Student: How does a binder hold on to a helical surface where acidic side chains surround a few hydrophobic ones? Covering a carboxylate costs it its water, and this site, on a carrier domain-containing protein from Actinomycetes, is crowded with them.

The target is: MTEAVADPRTEQEVRQTIREIVAEVAPEGTDDDVSSTMHLVDDLAFHSLSLLELAFTLEDEFDLPPIDEDIARSIVIVADVEQHVVDELAGRGELAAAQ

The starting nanobody is: QVQLVESGGGLVQPGGSLRLSCVASGFTISSIRKGMMGWFRQAPGKEREGLSLIRLRRGGATSYSDSVKGRFTISRDNAKNTVYLQMNSLKPEDTAVYYCVARLHLSGRWRRYWGQGTQVTVSS

Predicted structure:
């Protein structure tokens, strides 16, 4: 019941949720806040399998279609992940208005 | 409470095989719609390395790191609430503690769970 379809989230809430997921998926784990400017590989130690773990988690969290190779190649920093998800949700009308 | 218990580790010669098991309790693998399970390892003095993932939803994909692709196979048995790692063509560099991991969306949030690990030693 409590995991039924929730109210749409704002863009800010979506971006924050993504940063929390990135922090938890990161291979070395971190309690520190993840910054949108951090590089997934260079700053957070992501590699091919952890990138797939991140993709699967995001696909499940936001009901995304599978992230294809072209999209994966364009993702380098945390902000790229945020933008991809935000763009997908916006295109489906699933973002709430700010405040 | 979610628990993951690994077994099947041990001493094996190079070129040999082992099958690791991860028995889950506190949730039913076949009931998970948002989540994945997988295997990681850590050798002394080295970084923890992810090896394989299986997405738990129906028809869920499997994936492998380059270091084990072609040699290791992840699978599951829903009736036994168990995920396996079949390890073939083992090499001395596969020596490590192997951990089962689950990342599950339960009660509205994501949580990660680790097993206690099982030692695999590949040596002549």
């Amino acid at each position: 019941m409590t995991e039924a379809v929730a109210d749409p989230r704002t863009e800010q809430e979506v971006r924050q949720t993504i940063r929390e997921i990135v922090a938890e998926v990161a291979p070395e784990g971190t309690d520190d806040d993840v910054s949108s400017t951090m590089h997934l590989v260079d700053d957070l130690a992501f590699h091919s399998l952890s990138l797939l773990e991140l993709a699967f988690t995001l696909e499940d969290e936001f009901d995304l279609p599978p992230i294809d190779e072209d999209i994966a190649r364009s993702i380098v920093i945390v902000a790229d992940v945020e933008q991809h998800v935000v763009d997908e949700l916006a295109g489906r009308g699933e973002l709430a208005a700010a405040q | 409470q979610v628990q993951l218990v690994e077994s099947g580790g041990g001493l094996v010669q190079p070129g040999g095989s082992l099958r690791l098991s991860c028995v889950a309790s506190g949730f039913t693998i076949s009931s998970i719609r948002k989540g994945m399970m997988g295997w990681f390892r850590q050798a002394p003095g080295k970084e923890r390395e992810g090896l394989s993932l299986i997405r738990l939803r129906r028809g869920g994909a499997t994936s492998y790191s380059d270091s084990v692709k072609g040699r290791f196979t992840i699978s599951r048995d829903n009736a036994k609430n168990t995920v396996y790692l079949q390890m073939n063509s083992l090499k001395p560099e596969d020596t490590a503690v192997y951990y089962c991991v689950a990342r599950l969306h339960l009660s509205g949030r994501w949580r990660r769970y680790w097993g206690q690990g099982t030692q695999v030693t590949v040596s002549s």

Tutor: Bear in mind that every structure and outcome here is predicted, and none is measured. Initially, all three binder CDR loops meet the target, largely along the helix from E53 to E61, with CDR3 also reaching target E24 and V25. Numbering runs sequentially along each chain, with no antibody scheme. Each step makes replacements in the best binder so far, the baseline.

Student: What do R55->M and R112->I do?

Tutor: Computed binding drops sharply. In CDR2, R55 lies against target F56 and forms salt bridges with E59 and D60. In CDR3, R112 pairs with target E53 and hydrogen-bonds to the backbone of E24 and V25. The variant has no reliable pose, plausibly because both new side chains lack charge and hydrogen-bond donors.

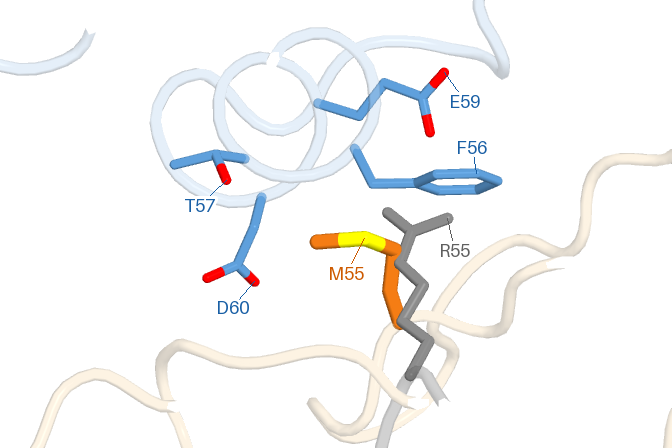
R55->M near target F56, E59 and D60, with the old side chain gray, the new one orange and target residues blue. Throughout, dashed lines are the polar contacts of just the one model drawn; the description keeps to bonds found in a majority of the models.

Student: And K34->I with R55->K?

Tutor: That pair ranks far lower. K34, in CDR1, touches target D60 and hydrogen-bonds to its backbone, which an isoleucine side chain cannot do. Lysine keeps the charge at 55 but lacks arginine's broad, flat tip. With no dependable pose, either replacement could be responsible.

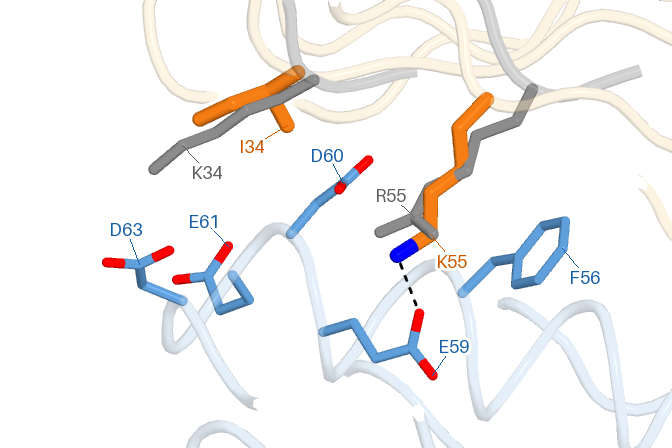
R55->K and K34->I beside target F56, E59, D60 and D63.

Student: How about K34->N and W110->K?

Tutor: They bring a large predicted loss. W110, in CDR3, rests on target T57 and D60 and hydrogen-bonds to E61. Losing its ring may be costly, but binder K34 changes too, and the new contacts are uncertain.

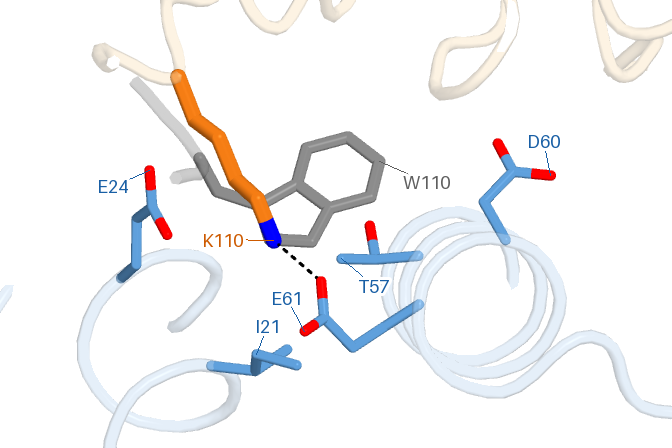
W110->K among target I21, T57, D60 and E61.

Student: What happens with R33->K and R57->K?

Tutor: The ranking hardly moves, so the baseline stays. Either residue at CDR1 position 33 only grazes target D60. In CDR2, R57 has a salt bridge to D60 that lysine gives up, suggesting that this bridge is dispensable.

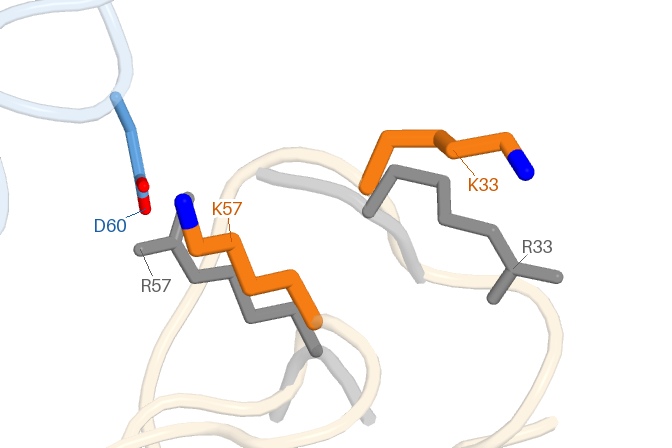
R57->K and R33->K around target D60.

Student: What of R55->G with G108->F?

Tutor: The calculation disfavors it. Glycine removes the side chain that spans target F56, E59 and D60, while G108 in CDR3 has no lasting contact to lose. That points toward position 55, though no trustworthy pose shows what the phenylalanine does.

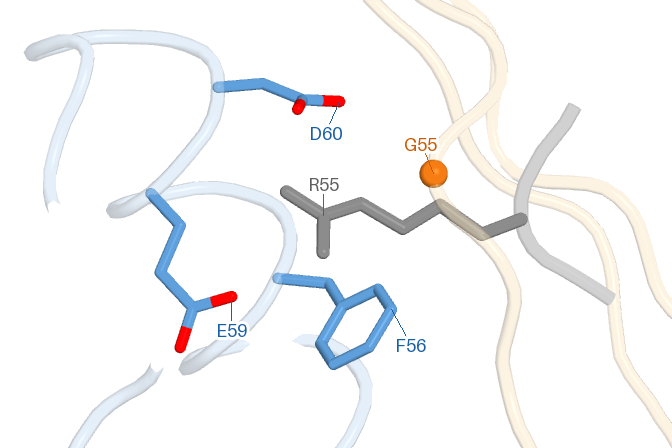
R55->G facing target F56, E59 and D60.

Student: Suppose R33->K comes with R55->Y?

Tutor: The variant is predicted to bind much more weakly, and its placement is unclear. Tyrosine could in principle cover target F56, but cannot form salt bridges with E59 and D60. Since the peripheral R33->K is tolerated in another pair, losing R55 is the likelier cause.

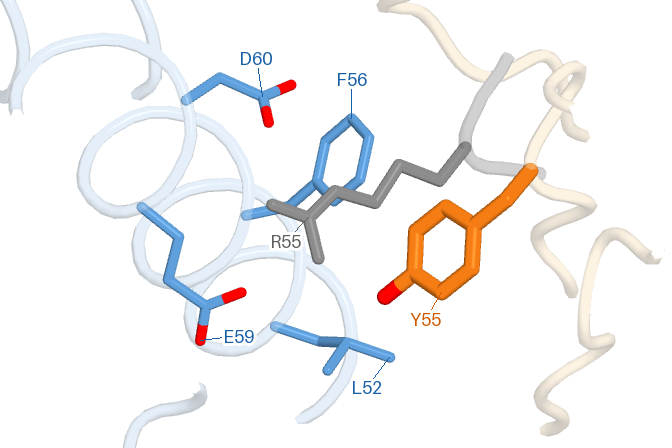
R55->Y near target L52, F56, E59 and D60.

Student: Where do K34->H and G108->K land?

Tutor: They rank lower. Histidine still touches target D60 but lacks lysine's hydrogen bond to its backbone, and binder K108 finds no steady partner. The missing bond may account for the decline.

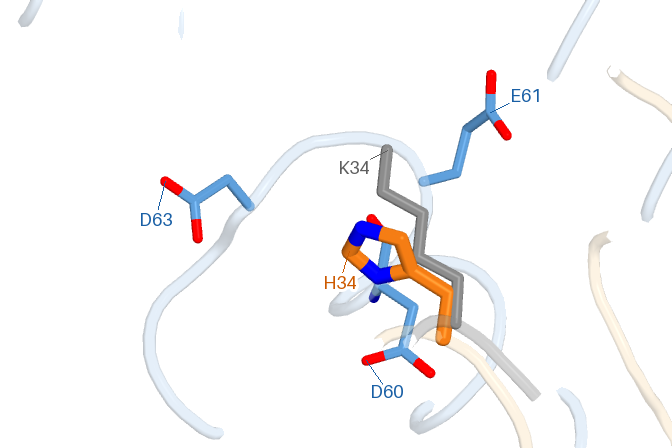
K34->H beside target D60, E61 and D63.

Student: What about M36->N and A61->I?

Tutor: Computed binding goes up, and both enter the baseline. M36 in CDR1 presses on target E53, F56 and T57, whereas asparagine only brushes E53 and T57. Meanwhile, isoleucine at CDR2 position 61 packs against target F56, which alanine scarcely reaches. Hydrophobic cover of that ring seems to shift between loops, but neither replacement can take sole credit.

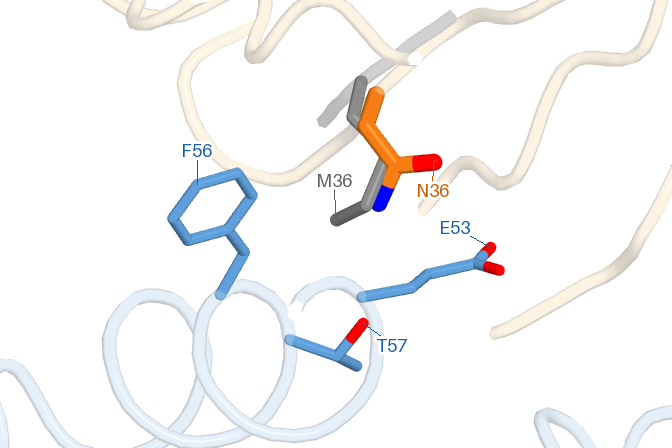
M36->N opposite target E53, F56 and T57.

Student: From there, what do N36->K and R112->Y give?

Tutor: A steep predicted loss, with no convincing pose. In this baseline, N36 sits lightly on target E53 and T57, and R112 merely skims target E24. Such faint contacts do not explain the result, although the new side chains may fit poorly.

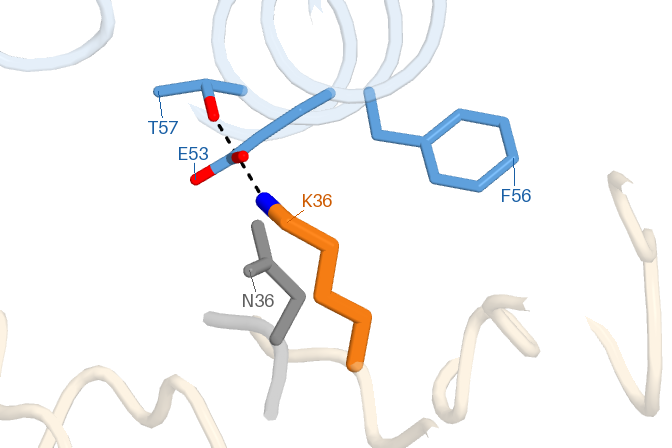
N36->K near target E53, F56 and T57.

Student: And R33->G with R55->N?

Tutor: This step is strongly disfavored by the calculation. R33 hardly meets target D60, but R55 still engages F56, E59 and D60. The new arrangement is unresolved; asparagine is neutral and probably too short to do that job.

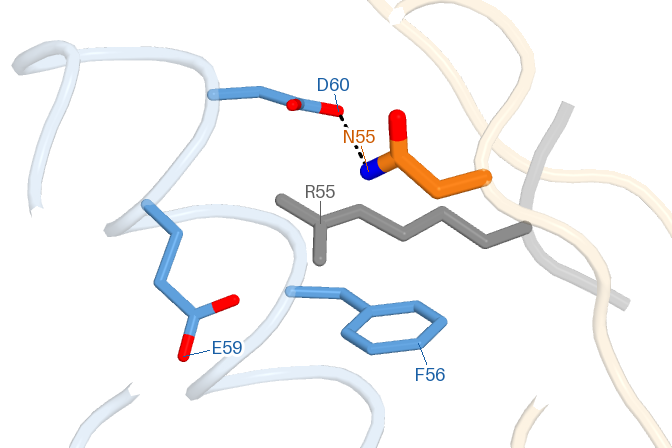
R55->N alongside target F56, E59 and D60.

Student: What does R103->V do by itself?

Tutor: The design is predicted to bind far more tightly and becomes the baseline. In CDR3, R103 has salt bridges to target E24 and E53 and a hydrogen bond to the E24 backbone. Valine simply nestles against V25 and E53. Elsewhere, binder N36 gains a hydrogen bond to target T57, binder L53 reaches target L52, and the binder's R112 backbone bonds to target E24. A compact residue apparently lets its neighbors seat better, outweighing the lost bridges.

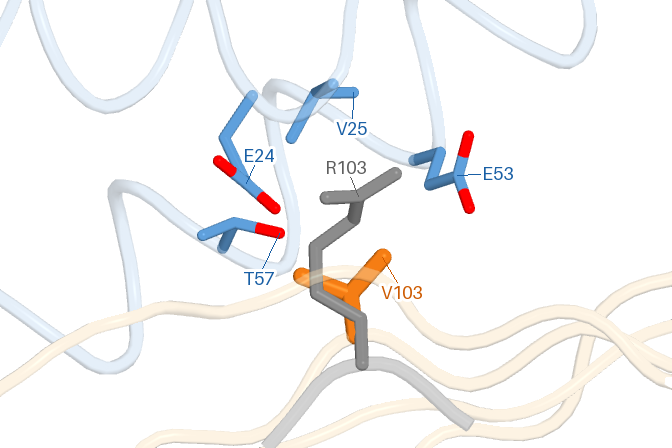
R103->V among target E24, V25, E53 and T57.

Student: How do R57->G and R112->K fare?

Tutor: They rank higher, and both are carried forward. R57 by now only grazes target D60, so glycine sacrifices little. K112 keeps the salt bridge to target E53 and the hydrogen bonds with E24 and V25, though not the one to A26. Binder R48, R55 and R58 gain hydrogen bonds to the target backbone at P27, F56 and E59, respectively. The benefit may come from that wider adjustment.

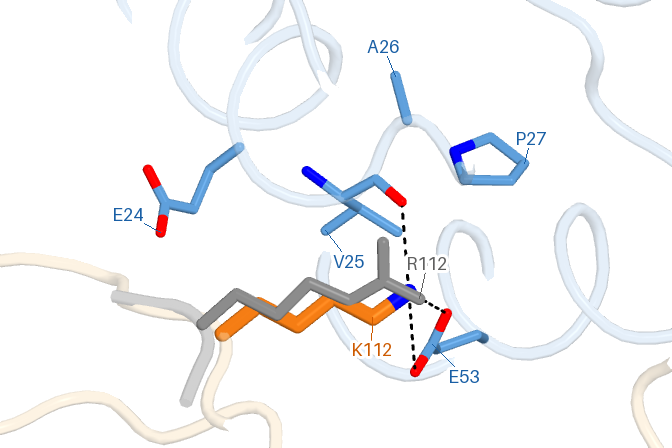
R112->K beside target E24, V25, A26 and E53.

Student: What follows from S31->G and R109->S?

Tutor: Computed binding is about level, and neither is kept. These CDR1 and CDR3 positions have no persistent contact with the target before or after, which fits the indifference.

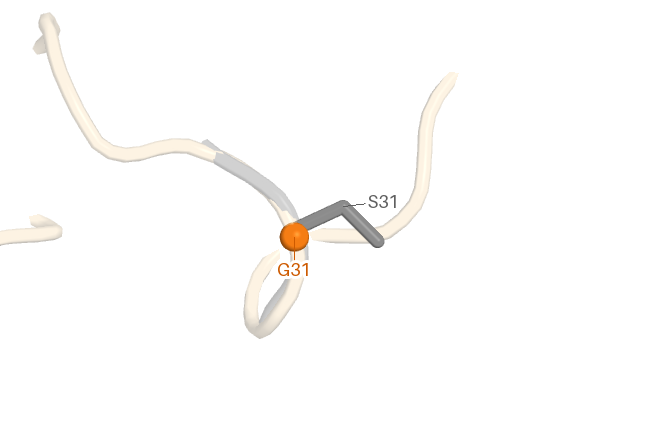
S31->G, with no target residue near enough to draw.

Student: And R58->H with R111->K?

Tutor: They roughly tie with the baseline, which stands. In CDR2, R58 bridges to target D60 and bonds to the backbone of E59 and L64; histidine keeps just a hydrogen bond to D60. Binder position 111 stays at the fringe of target E24. New contacts, including a salt bridge from binder K34 to target D63, may compensate.

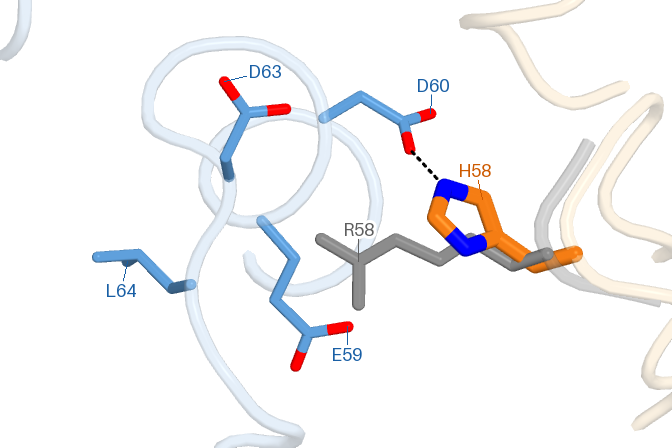
R58->H near target E59, D60, D63 and L64.

Student: What about K34->Y and K112->N?

Tutor: Computed binding goes down. Tyrosine leans on target D60 as lysine does. Asparagine at 112 hydrogen-bonds with target E24 but loses V25 and the salt bridge to E53, which looks like the more damaging change.

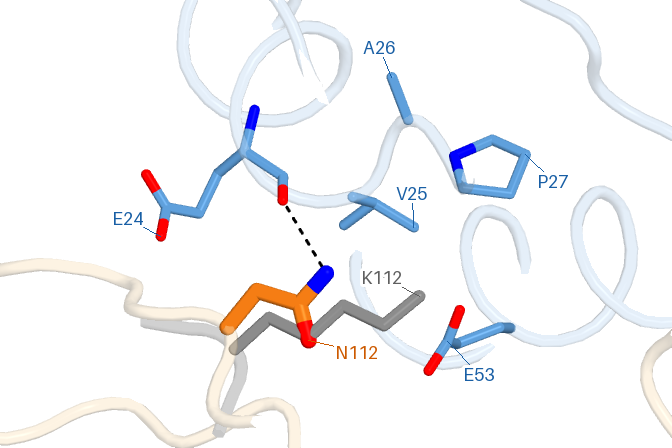
K112->N facing target E24, V25 and E53.

Student: Suppose the pair is R111->L and K112->E?

Tutor: That is a predicted loss. Position 111 remains marginal, while E112 puts a negative charge near target E53, where lysine has a salt bridge. Binder framework residue F40 also loses its contact with E53. Repulsion may contribute, though the missing positive charge is what this shares with the asparagine variant.

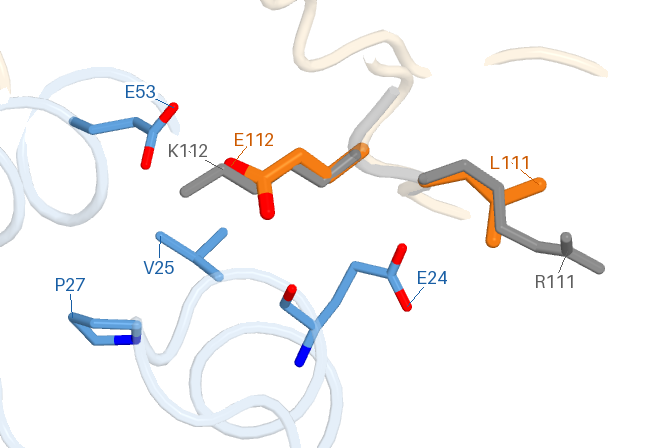
K112->E and R111->L near target E24, V25 and E53.

Student: How does V103->T with W110->K compare?

Tutor: It ranks far lower. V103 now sits against target E53 and T57, but threonine scarcely meets E53. W110 spreads over target I21, T57, D60 and E61; lysine retains I21 and T57 and adds a salt bridge to E24, but loses D60 and the hydrogen bond to E61. Binder N36 also lets go of target F56 and T57. Extra charge pairing seems a poor substitute for close fit, though the two replacements cannot be separated.

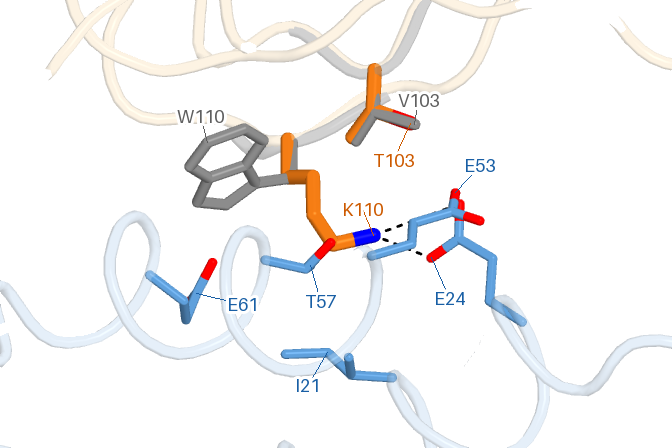
W110->K and V103->T near target I21, E24, E53, T57 and E61, with the old binder laid onto the new pose.

Student: What comes of I61->A and H105->K?

Tutor: There is little predicted change, so the baseline holds. I61 has only a glancing contact with target F56 at this point, and alanine has no steady one. In CDR3, K105 turns a faint contact with target E61 into a salt bridge. Elsewhere, binder K34 gains contacts while N36 and K112 lose some, so the effects may cancel.

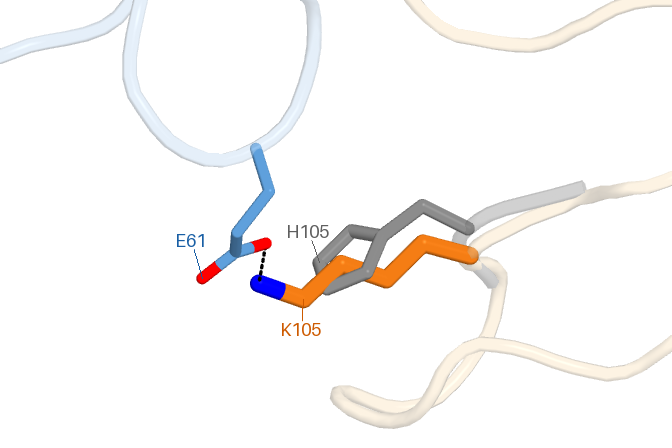
H105->K next to target E61.

Student: And L53->H with R111->S?

Tutor: Computed binding falls a long way. Binder L53, in CDR2, fits against target L49, L52, E53 and F56. Histidine adds a hydrogen bond to E53 but loses L52, and binder R48 and R58 lose contacts too. Since position 111 barely reaches target E24 either way, a polar ring on this hydrophobic patch is the likelier problem.

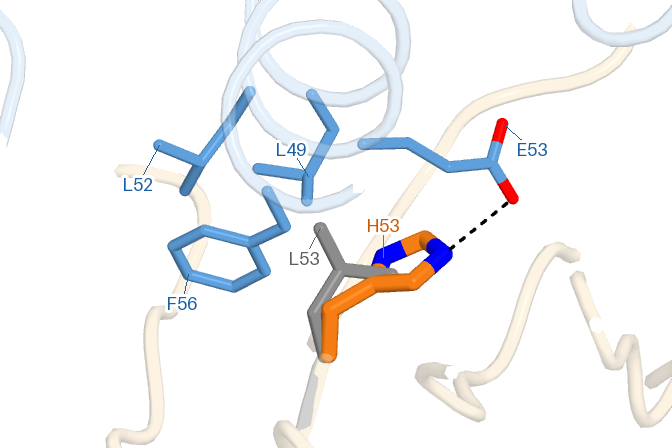
L53->H against target L49, L52, E53 and F56.

Student: Which design ranks highest overall?

Tutor: The one carrying M36->N, R57->G, A61->I, R103->V and R112->K. It ranks far above the start, and its interface is confidently predicted.

Its sequence is: QVQLVESGGGLVQPGGSLRLSCVASGFTISSIRKGNMGWFRQAPGKEREGLSLIRLGRGGITSYSDSVKGRFTISRDNAKNTVYLQMNSLKPEDTAVYYCVAVLHLSGRWRKYWGQGTQVTVSS

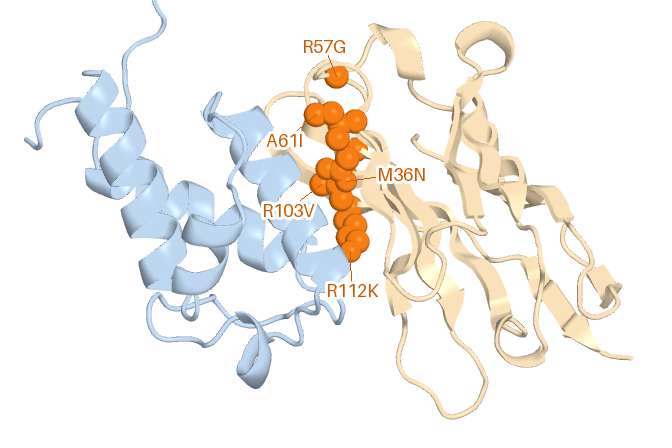
The final complex, with the target pale blue, the binder pale orange and side chains that differ from the start as orange spheres.

Student: So what does this target want from a binder?

Tutor: The predictions favor well-placed positive charges around a snug hydrophobic fit. Binder R55 covers target F56 while pairing with E59 and D60, and every variant replacing it ranks lower, even with lysine, though always alongside another replacement. At 112, a positive side chain suits target E53 and the backbone near V25. For packing, the calculation favors leucine at 53 on target L49, L52 and F56, tryptophan at 110 between target I21 and E61, and compact valine at 103, the one replacement tested alone. Binder N36 adds a hydrogen bond to target T57.

The calculation disfavors designs with a neutral or acidic residue at 112, polar substitutes for L53 or W110, or a long arginine at 103. Binder positions 31, 33, 57, 109 and 111 appear more forgiving. Even on so acidic a surface, an extra salt bridge does not guarantee a predicted gain, especially when the neighboring contacts suffer.